Mutating a nanobody against a viral profilin

The target is a protein annotated as profilin from an unclassified Caudoviricetes virus, and the sequence may cover just one domain. The binder is a 122-residue nanobody. Every structure and outcome here is a prediction of the interface, unsupported by experiment.

Target sequence: MGEDSQEVQSAVEGSKVKGLNTEVTDNLELFSKHFTMKERNGIIMITHNETGKVVKRAKSTTAIHEWVTRAIVVLKEHYV

Starting nanobody: QVQLQESGGGLVQAGGSLRLSCAASGTISRFNDMGWYRQAPGKEREFVATISTGGTTNYADSVKGRFTISRDNAKNTVYLQMNSLKPEDTAVYYCAVLDYDPSSPNGFHEYWGQGTQVTVSS

Here is the predicted structure of the unmutated complex.
């Protein structure tokens, strides 16, 4: 997700920005309903909850973050 | 299976423009993310821009204001208009699709193109 038009930049230190924290929390709840993230032997794996199948593997936290960000956008469009 | 075909790469002088295209063929759902990533020699692949079926866009800070991503949902084709090109934009550009099909056992499927070279000379 790109910049939010209404949020303060300073990051969510101790969850100070309520509106941003609420949206971030809702996005993570949507993602976690369908997918689980675990690390094993330095490899981060994302598993589809319903089927148990691994849908993404990476050692890079950057790669995982990028994938999850993309996945959440797509999930929101499907479940709206 | 989804197949991705990229086009539009090439050699261009600094300050110039190129337009990349990537057509996705095969079975793809109506809920997907298409985008572009790039990799210069000796560097890690980096995110450039993405656009979802619903039109939500994201850009790397290094390309904001110069690159514009768009898509034609009827053709399952994504485009990257690259303006004001700089030598640092030189890389192989990869098309990627992240497709969500809740009826599929995996839910998500990720597809990558073969890459197209973009070279920006000074």
């Amino acid at each position: 997700m790109g910049e939010d038009s209404q949020e303060v930049q300073s990051a969510v230190e101790g969850s100070k920005v309520k509106g941003l924290n609420t949206e971030v929390t809702d996005n993570l709840e949507l993602f976690s309903k369908h997918f689980t993230m675990k690390e094993r032997n330095g490899i981060i794996m994302i598993t589809h909850n319903e089927t148990g199948k691994v849908v993404k593997r990476a050692k890079s936290t950057t790669a995982i973050h990028e994938w999850v960000t993309r996945a959440i956008v797509v999930l929101k469009e499907h479940y709206v | 299976q989804v197949q991705l075909q990229e086009s539009g790469g090439g050699l261009v002088q600094a300050g110039g423009s190129l337009r990349l295209s990537c057509a996705a063929s095969g079975t793809i759902s109506r809920f997907n993310d298409m985008g572009w990533y790039r990799q210069a020699p000796g560097k890690e692949r980096e995110f450039v821009a993405t656009i979802s079926t619903g039109g939500t866009t994201n850009y790397a800070d290094s390309v904001k204001g110069r690159f514009t991503i768009s898509r034609d949902n009827a053709k399952n084709t994504v485009y990257l208009q690259m303006n004001s090109l700089k030598p640092e934009d030189t890389a192989v550009y990869y098309c990627a699709v992240l497709d969500y099909d809740p009826s599929s056992p995996n839910g998500f499927h990720e597809y990558w193109g073969q890459g197209t070279q973009v070279t920006v000379s000074s």

Numbering runs sequentially along each chain, without an antibody scheme. The site centers on a helical stretch of the target from E66 to H78, with hydrophobic W67, A71, V73, V74 and L75 among charged E66, R70 and E77. Strand residues F35, H48, V55 and K56 and loop residues T51 and K53 lie alongside.

The starting nanobody is the first working design. Its CDR3 lays L98, Y100 and F108 against the hydrophobic surface, CDR2 hydrogen-bonds to target E77, and D33 and E110 pair with target R70. Each candidate is made from the current working design and compared with it.

The first candidate, D33Y/Y100N/S104T, is predicted to be severely damaging. No reliable pose emerges, so only the old contacts can guide us. Binder D33 gives up the charge that pairs with target R70, and asparagine is probably too small to replace Y100 across target V74, L75, H78 and Y79. Binder S104 only grazes the target.

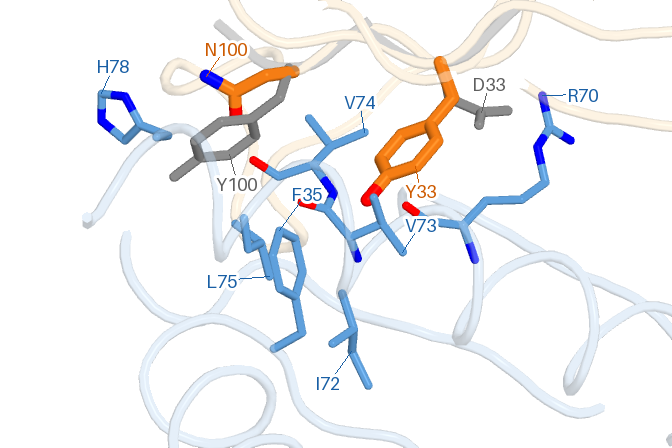
Y100N and D33Y overlaid on the earlier pose near target R70, V74, L75 and H78, with old side chains gray, new ones orange and target residues blue. Only one of the repeated predictions is pictured each time, with dashes for its possible hydrogen bonds; a bond that most other predictions lack is treated as absent in the text.

G54S/N58R/H109L outperforms the working design in silico. In CDR2, S54 keeps the backbone hydrogen bond to target E77 and adds another through its side chain. Where N58 made no lasting contact, R58 forms a salt bridge with target E66 and rests against T69, despite the like charge of R70 nearby. Binder position 109 stays out of contact. Engaging both glutamates plausibly explains the gain, and all three mutations are carried forward.

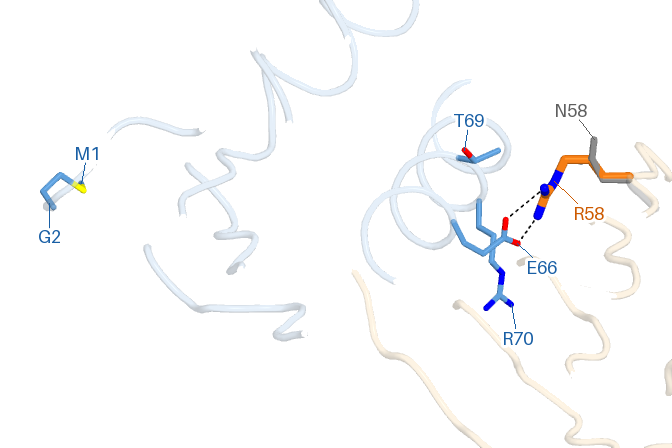
N58R beside target E66, T69 and R70.

With N32Q/P105E/F108V, the candidate underperforms badly in silico and has no dependable pose. Binder F108 spans target F35, W67, A71, V74 and L75, a surface valine is unlikely to cover. Replacing P105 may also loosen the CDR3 backbone that bonds to target T51, while binder N32 is peripheral.

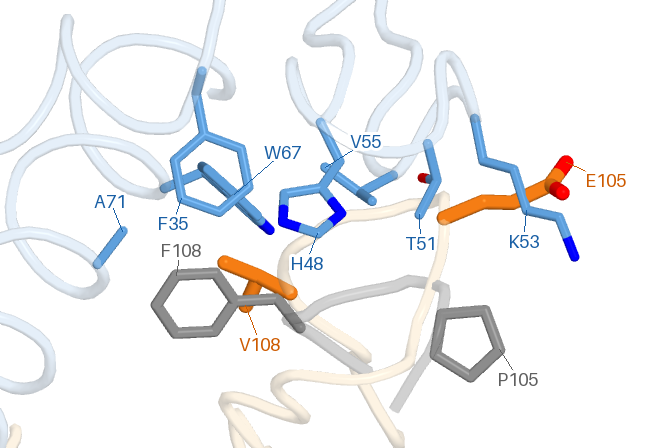
F108V and P105E on the earlier pose, near target F35, T51, W67 and A71.

S52L/G107N is predicted to be strongly damaging. Binder L52 touches target V73 and E77 but cannot make serine's hydrogen bond to E77, and the backbone bond from binder S54 disappears too. Binder D33 also lets go of target R70. N107, in CDR3, gains a hydrogen bond to target H48, apparently too little to compensate.

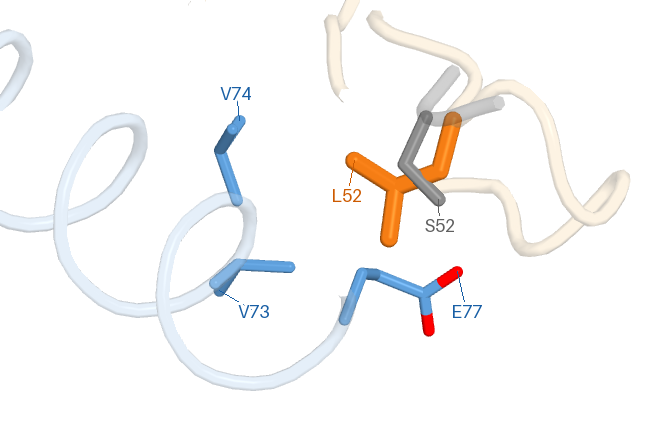
S52L beside target V73, V74 and E77.

The S54L/N106D candidate underperforms by a wide margin in silico, and its placement is uncertain. Leucine lacks the hydroxyl that binder S54 offers target E77. Binder N106 only brushes target H48, K53 and V55, so the contacts say little about adding a charge there.

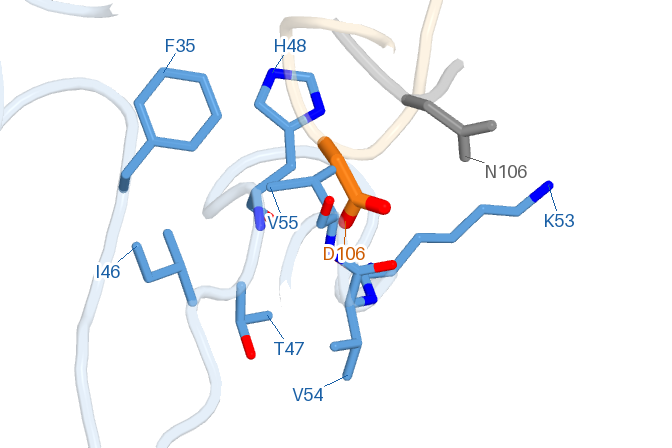
N106D on the earlier pose, near target H48, K53 and V55.

For T56I/Y100W, the predicted damage is large. The pose shifts, and binder I56 loses the contact threonine made with target V73. W100 touches target F35 and L75 but abandons V74, H78 and Y79, while binder Y37 loses target E66. The larger ring may not fit the original arrangement.

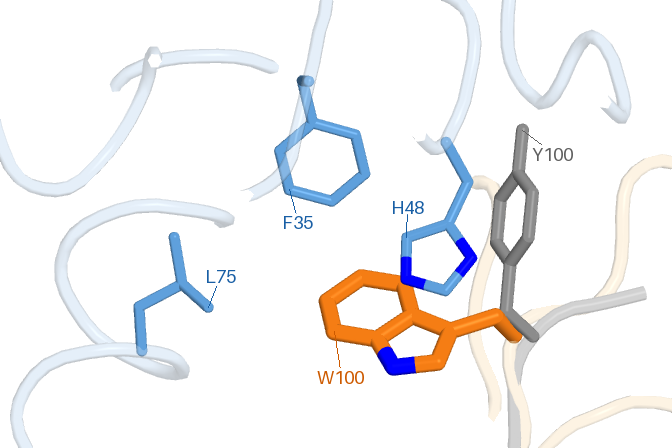
Y100W near target F35, H48 and L75, with the old binder laid onto the new pose.

F31Q/S104Q also falls far short in silico, without a trustworthy pose. In CDR1, F31 lies against target E77 and H78, and a flexible, polar glutamine may be a poor substitute for that flat ring. Binder S104 has little contact to lose.

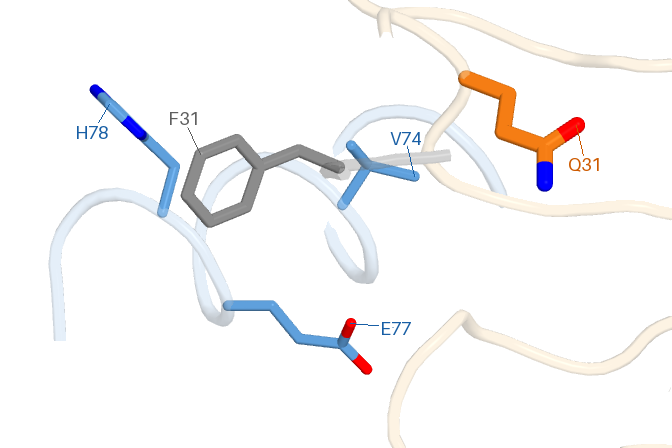
F31Q on the earlier pose, near target V74, E77 and H78.

Next, T53D/Y100K is predicted to be highly damaging, and the binder cannot be placed with confidence. Binder T53 sits at the edge of target E77, where aspartate could be repelled. Lysine at binder position 100 removes a ring and brings charge toward the hydrophobic V74 and L75 of the target.

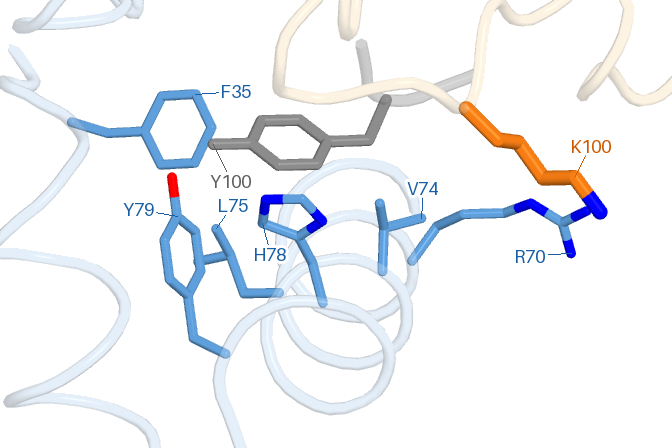
Y100K near target V74, L75, H78 and Y79.

I28L/S104R is predicted to be advantageous. Binder position 28 makes no steady contact before or after, and R104 merely skims target H48, as serine did. Binder T56 gains a hydrogen bond to target E77, but the mutated residues' own contacts do not explain the improvement. Both mutations join the working design.

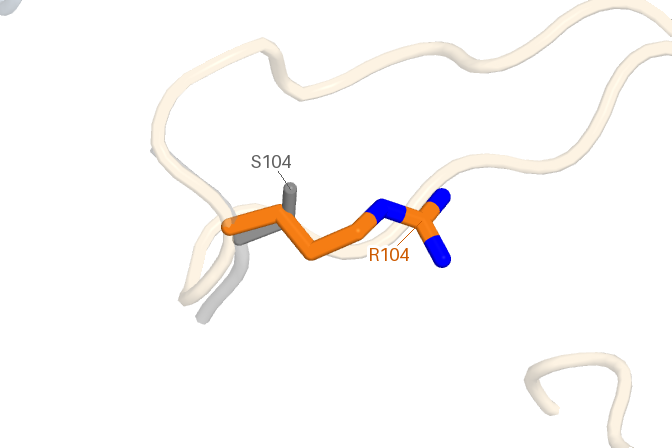
S104R, with no target residue close enough to be drawn.

S52N/P102S underperforms sharply in silico and yields no credible pose. Asparagine can donate hydrogen bonds, but may not match the geometry of binder S52 against target E77. Serine in place of binder P102 removes a rigid ring that rests on target H78.

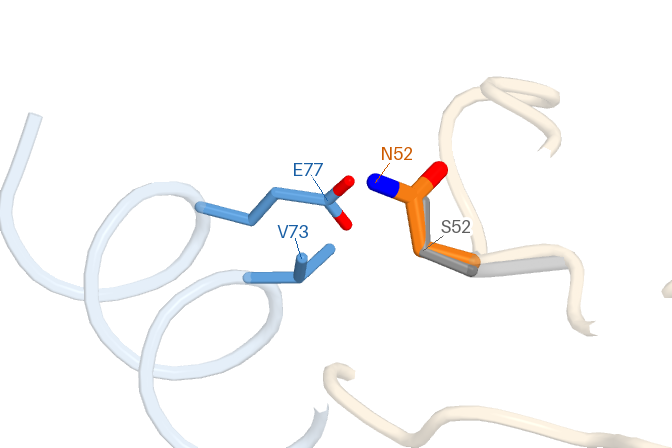
S52N on the earlier pose, near target V73 and E77.

Heavy damage is predicted for F31T/E110W, whose pose is unresolved. Binder E110 forms salt bridges with target K56 and R70, which tryptophan cannot do. Threonine also offers much less surface than binder F31 to target E77 and H78. Either loss could be responsible.

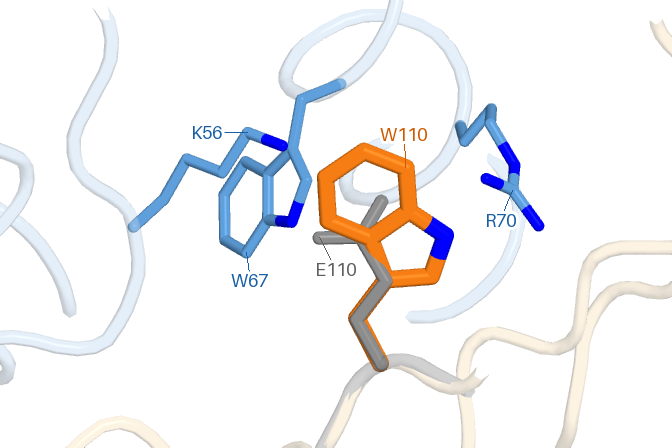
E110W on the earlier pose, near target K56, W67 and R70.

F31I/S52N/R58N greatly underperforms in silico, again with no reliable placement. Isoleucine keeps binder position 31 hydrophobic but drops the ring, S52N disturbs a partner of target E77, and reverting R58 forfeits the salt bridge with target E66. Their separate costs are unknown.

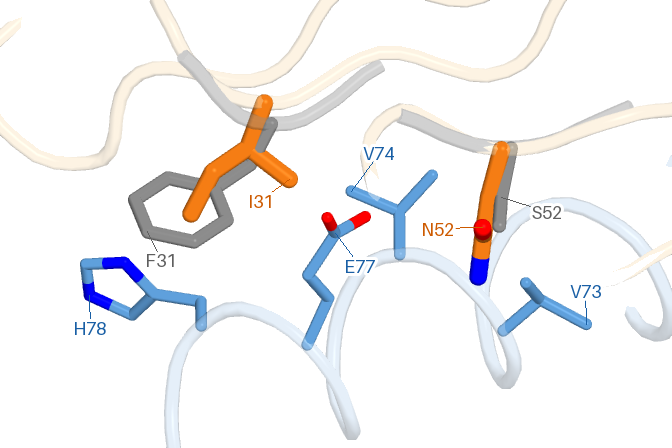
F31I and S52N near target V73, V74, E77 and H78.

The Y100H/F108Y candidate outperforms the working design in silico. Binder H100 gives up tyrosine's broad coverage but stays against target H78 and hydrogen-bonds to it. Y108 retains target F35, W67, V74 and L75, trading A71 for H48 and V55. Binder L98 now reaches target V74, while binder T56 loses its contacts. The two rings may divide this surface more comfortably, and both are carried forward.

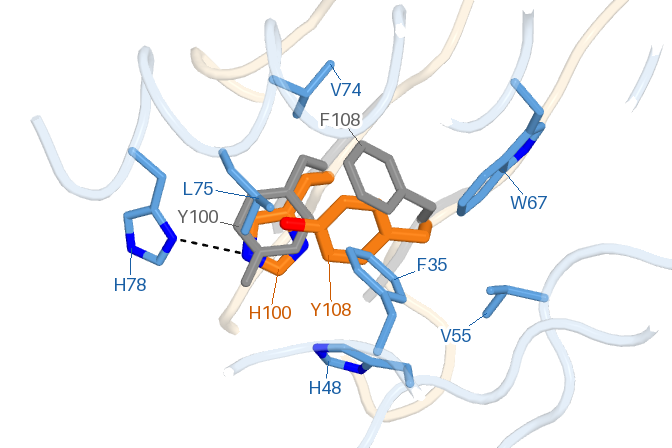
F108Y and Y100H among target F35, H48, V55, W67, V74, L75 and H78.

L98I/N106Q/Y108H is predicted to be very damaging, leaving no convincing pose. Binder L98 fits against target W67, R70, A71 and V74, where isoleucine's earlier branch may be awkward. Histidine is smaller and more polar than Y108 and probably covers the hydrophobic patch less well. Binder N106 hardly meets the target.

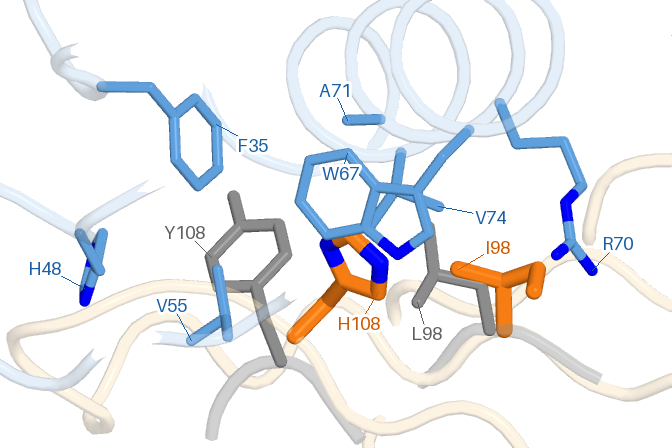
Y108H and L98I on the earlier pose, near target F35, W67, R70, A71 and V74.

S54R/P105G/Y108F underperforms in silico, plainly but not drastically. Binder R54 keeps the backbone bond to target E77, but loses serine's side-chain bond and forms no salt bridge. F108 holds most of the patch but releases target V55, and binder position 105 remains marginal. These modest losses may add up.

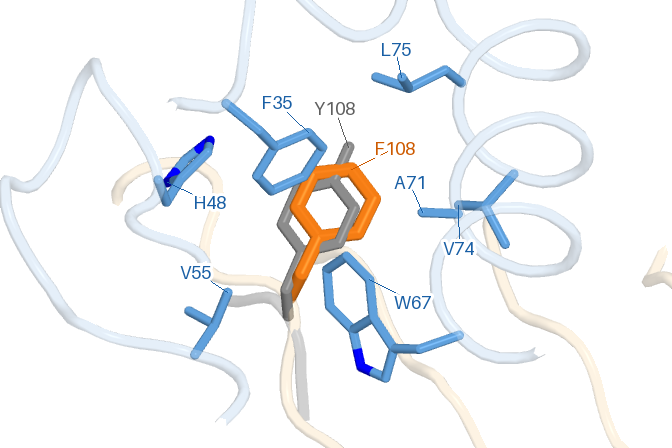
Y108F among target F35, H48, V55, W67, V74 and L75.

F31Y/A96W/E110V is predicted to be seriously damaging, with no secure pose. Valine removes binder E110's salt bridge with target K56, and tryptophan may crowd target R70, which binder A96 only just reaches. F31Y keeps its ring, and its own effect cannot be separated out.

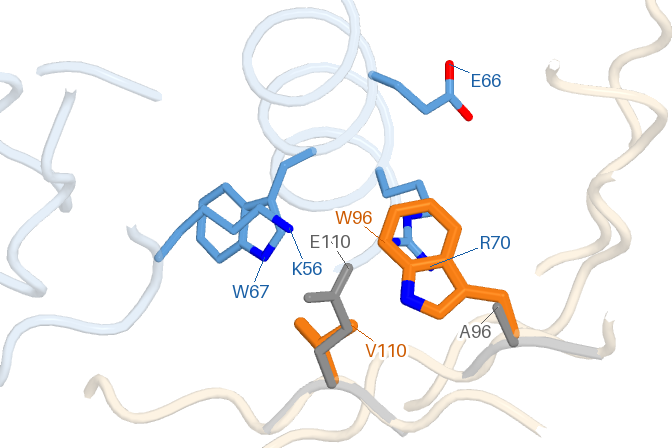
E110V and A96W on the earlier pose, near target K56, E66, W67 and R70.

The best design overall is the Y100H/F108Y candidate, which carries I28L/G54S/N58R/Y100H/S104R/F108Y/H109L relative to the start. It far outperforms the starting nanobody in silico, and its interface is predicted with confidence.

Final nanobody: QVQLQESGGGLVQAGGSLRLSCAASGTLSRFNDMGWYRQAPGKEREFVATISTSGTTRYADSVKGRFTISRDNAKNTVYLQMNSLKPEDTAVYYCAVLDHDPSRPNGYLEYWGQGTQVTVSS

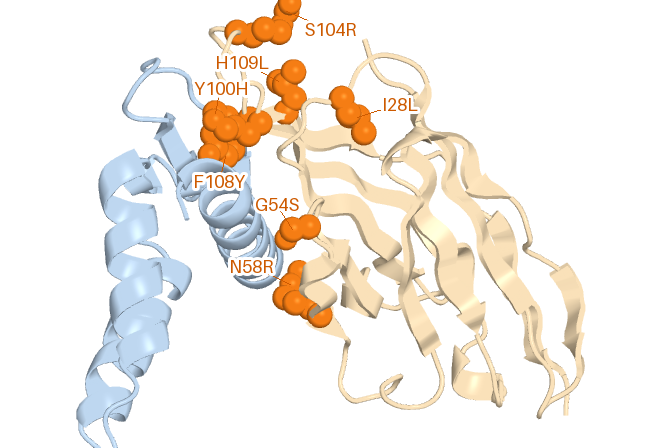
The final complex, with the target pale blue, the binder pale orange and side chains that differ from the start as orange spheres.

The predictions favor a binder that covers the target's hydrophobic patch around F35, W67, V74 and L75 with a large aromatic at 108, tyrosine or phenylalanine, and leucine at 98. Around target H78, they favor the binder rings F31, H100 and P102. Target E77 suits small hydroxyl side chains at binder 52 and 54. Charges are matched by binder R58 against target E66 and binder E110 against target K56, while framework Y37 hydrogen-bonds to target E66 and R70 and F47 rests on E66.

The predictions argue against shrinking binder 108, placing asparagine, lysine or tryptophan at 100, enlarging the serines at 52 and 54, replacing F31, or removing the charge at 58 or 110. Since every candidate changes several residues together, these preferences are inferences from combinations.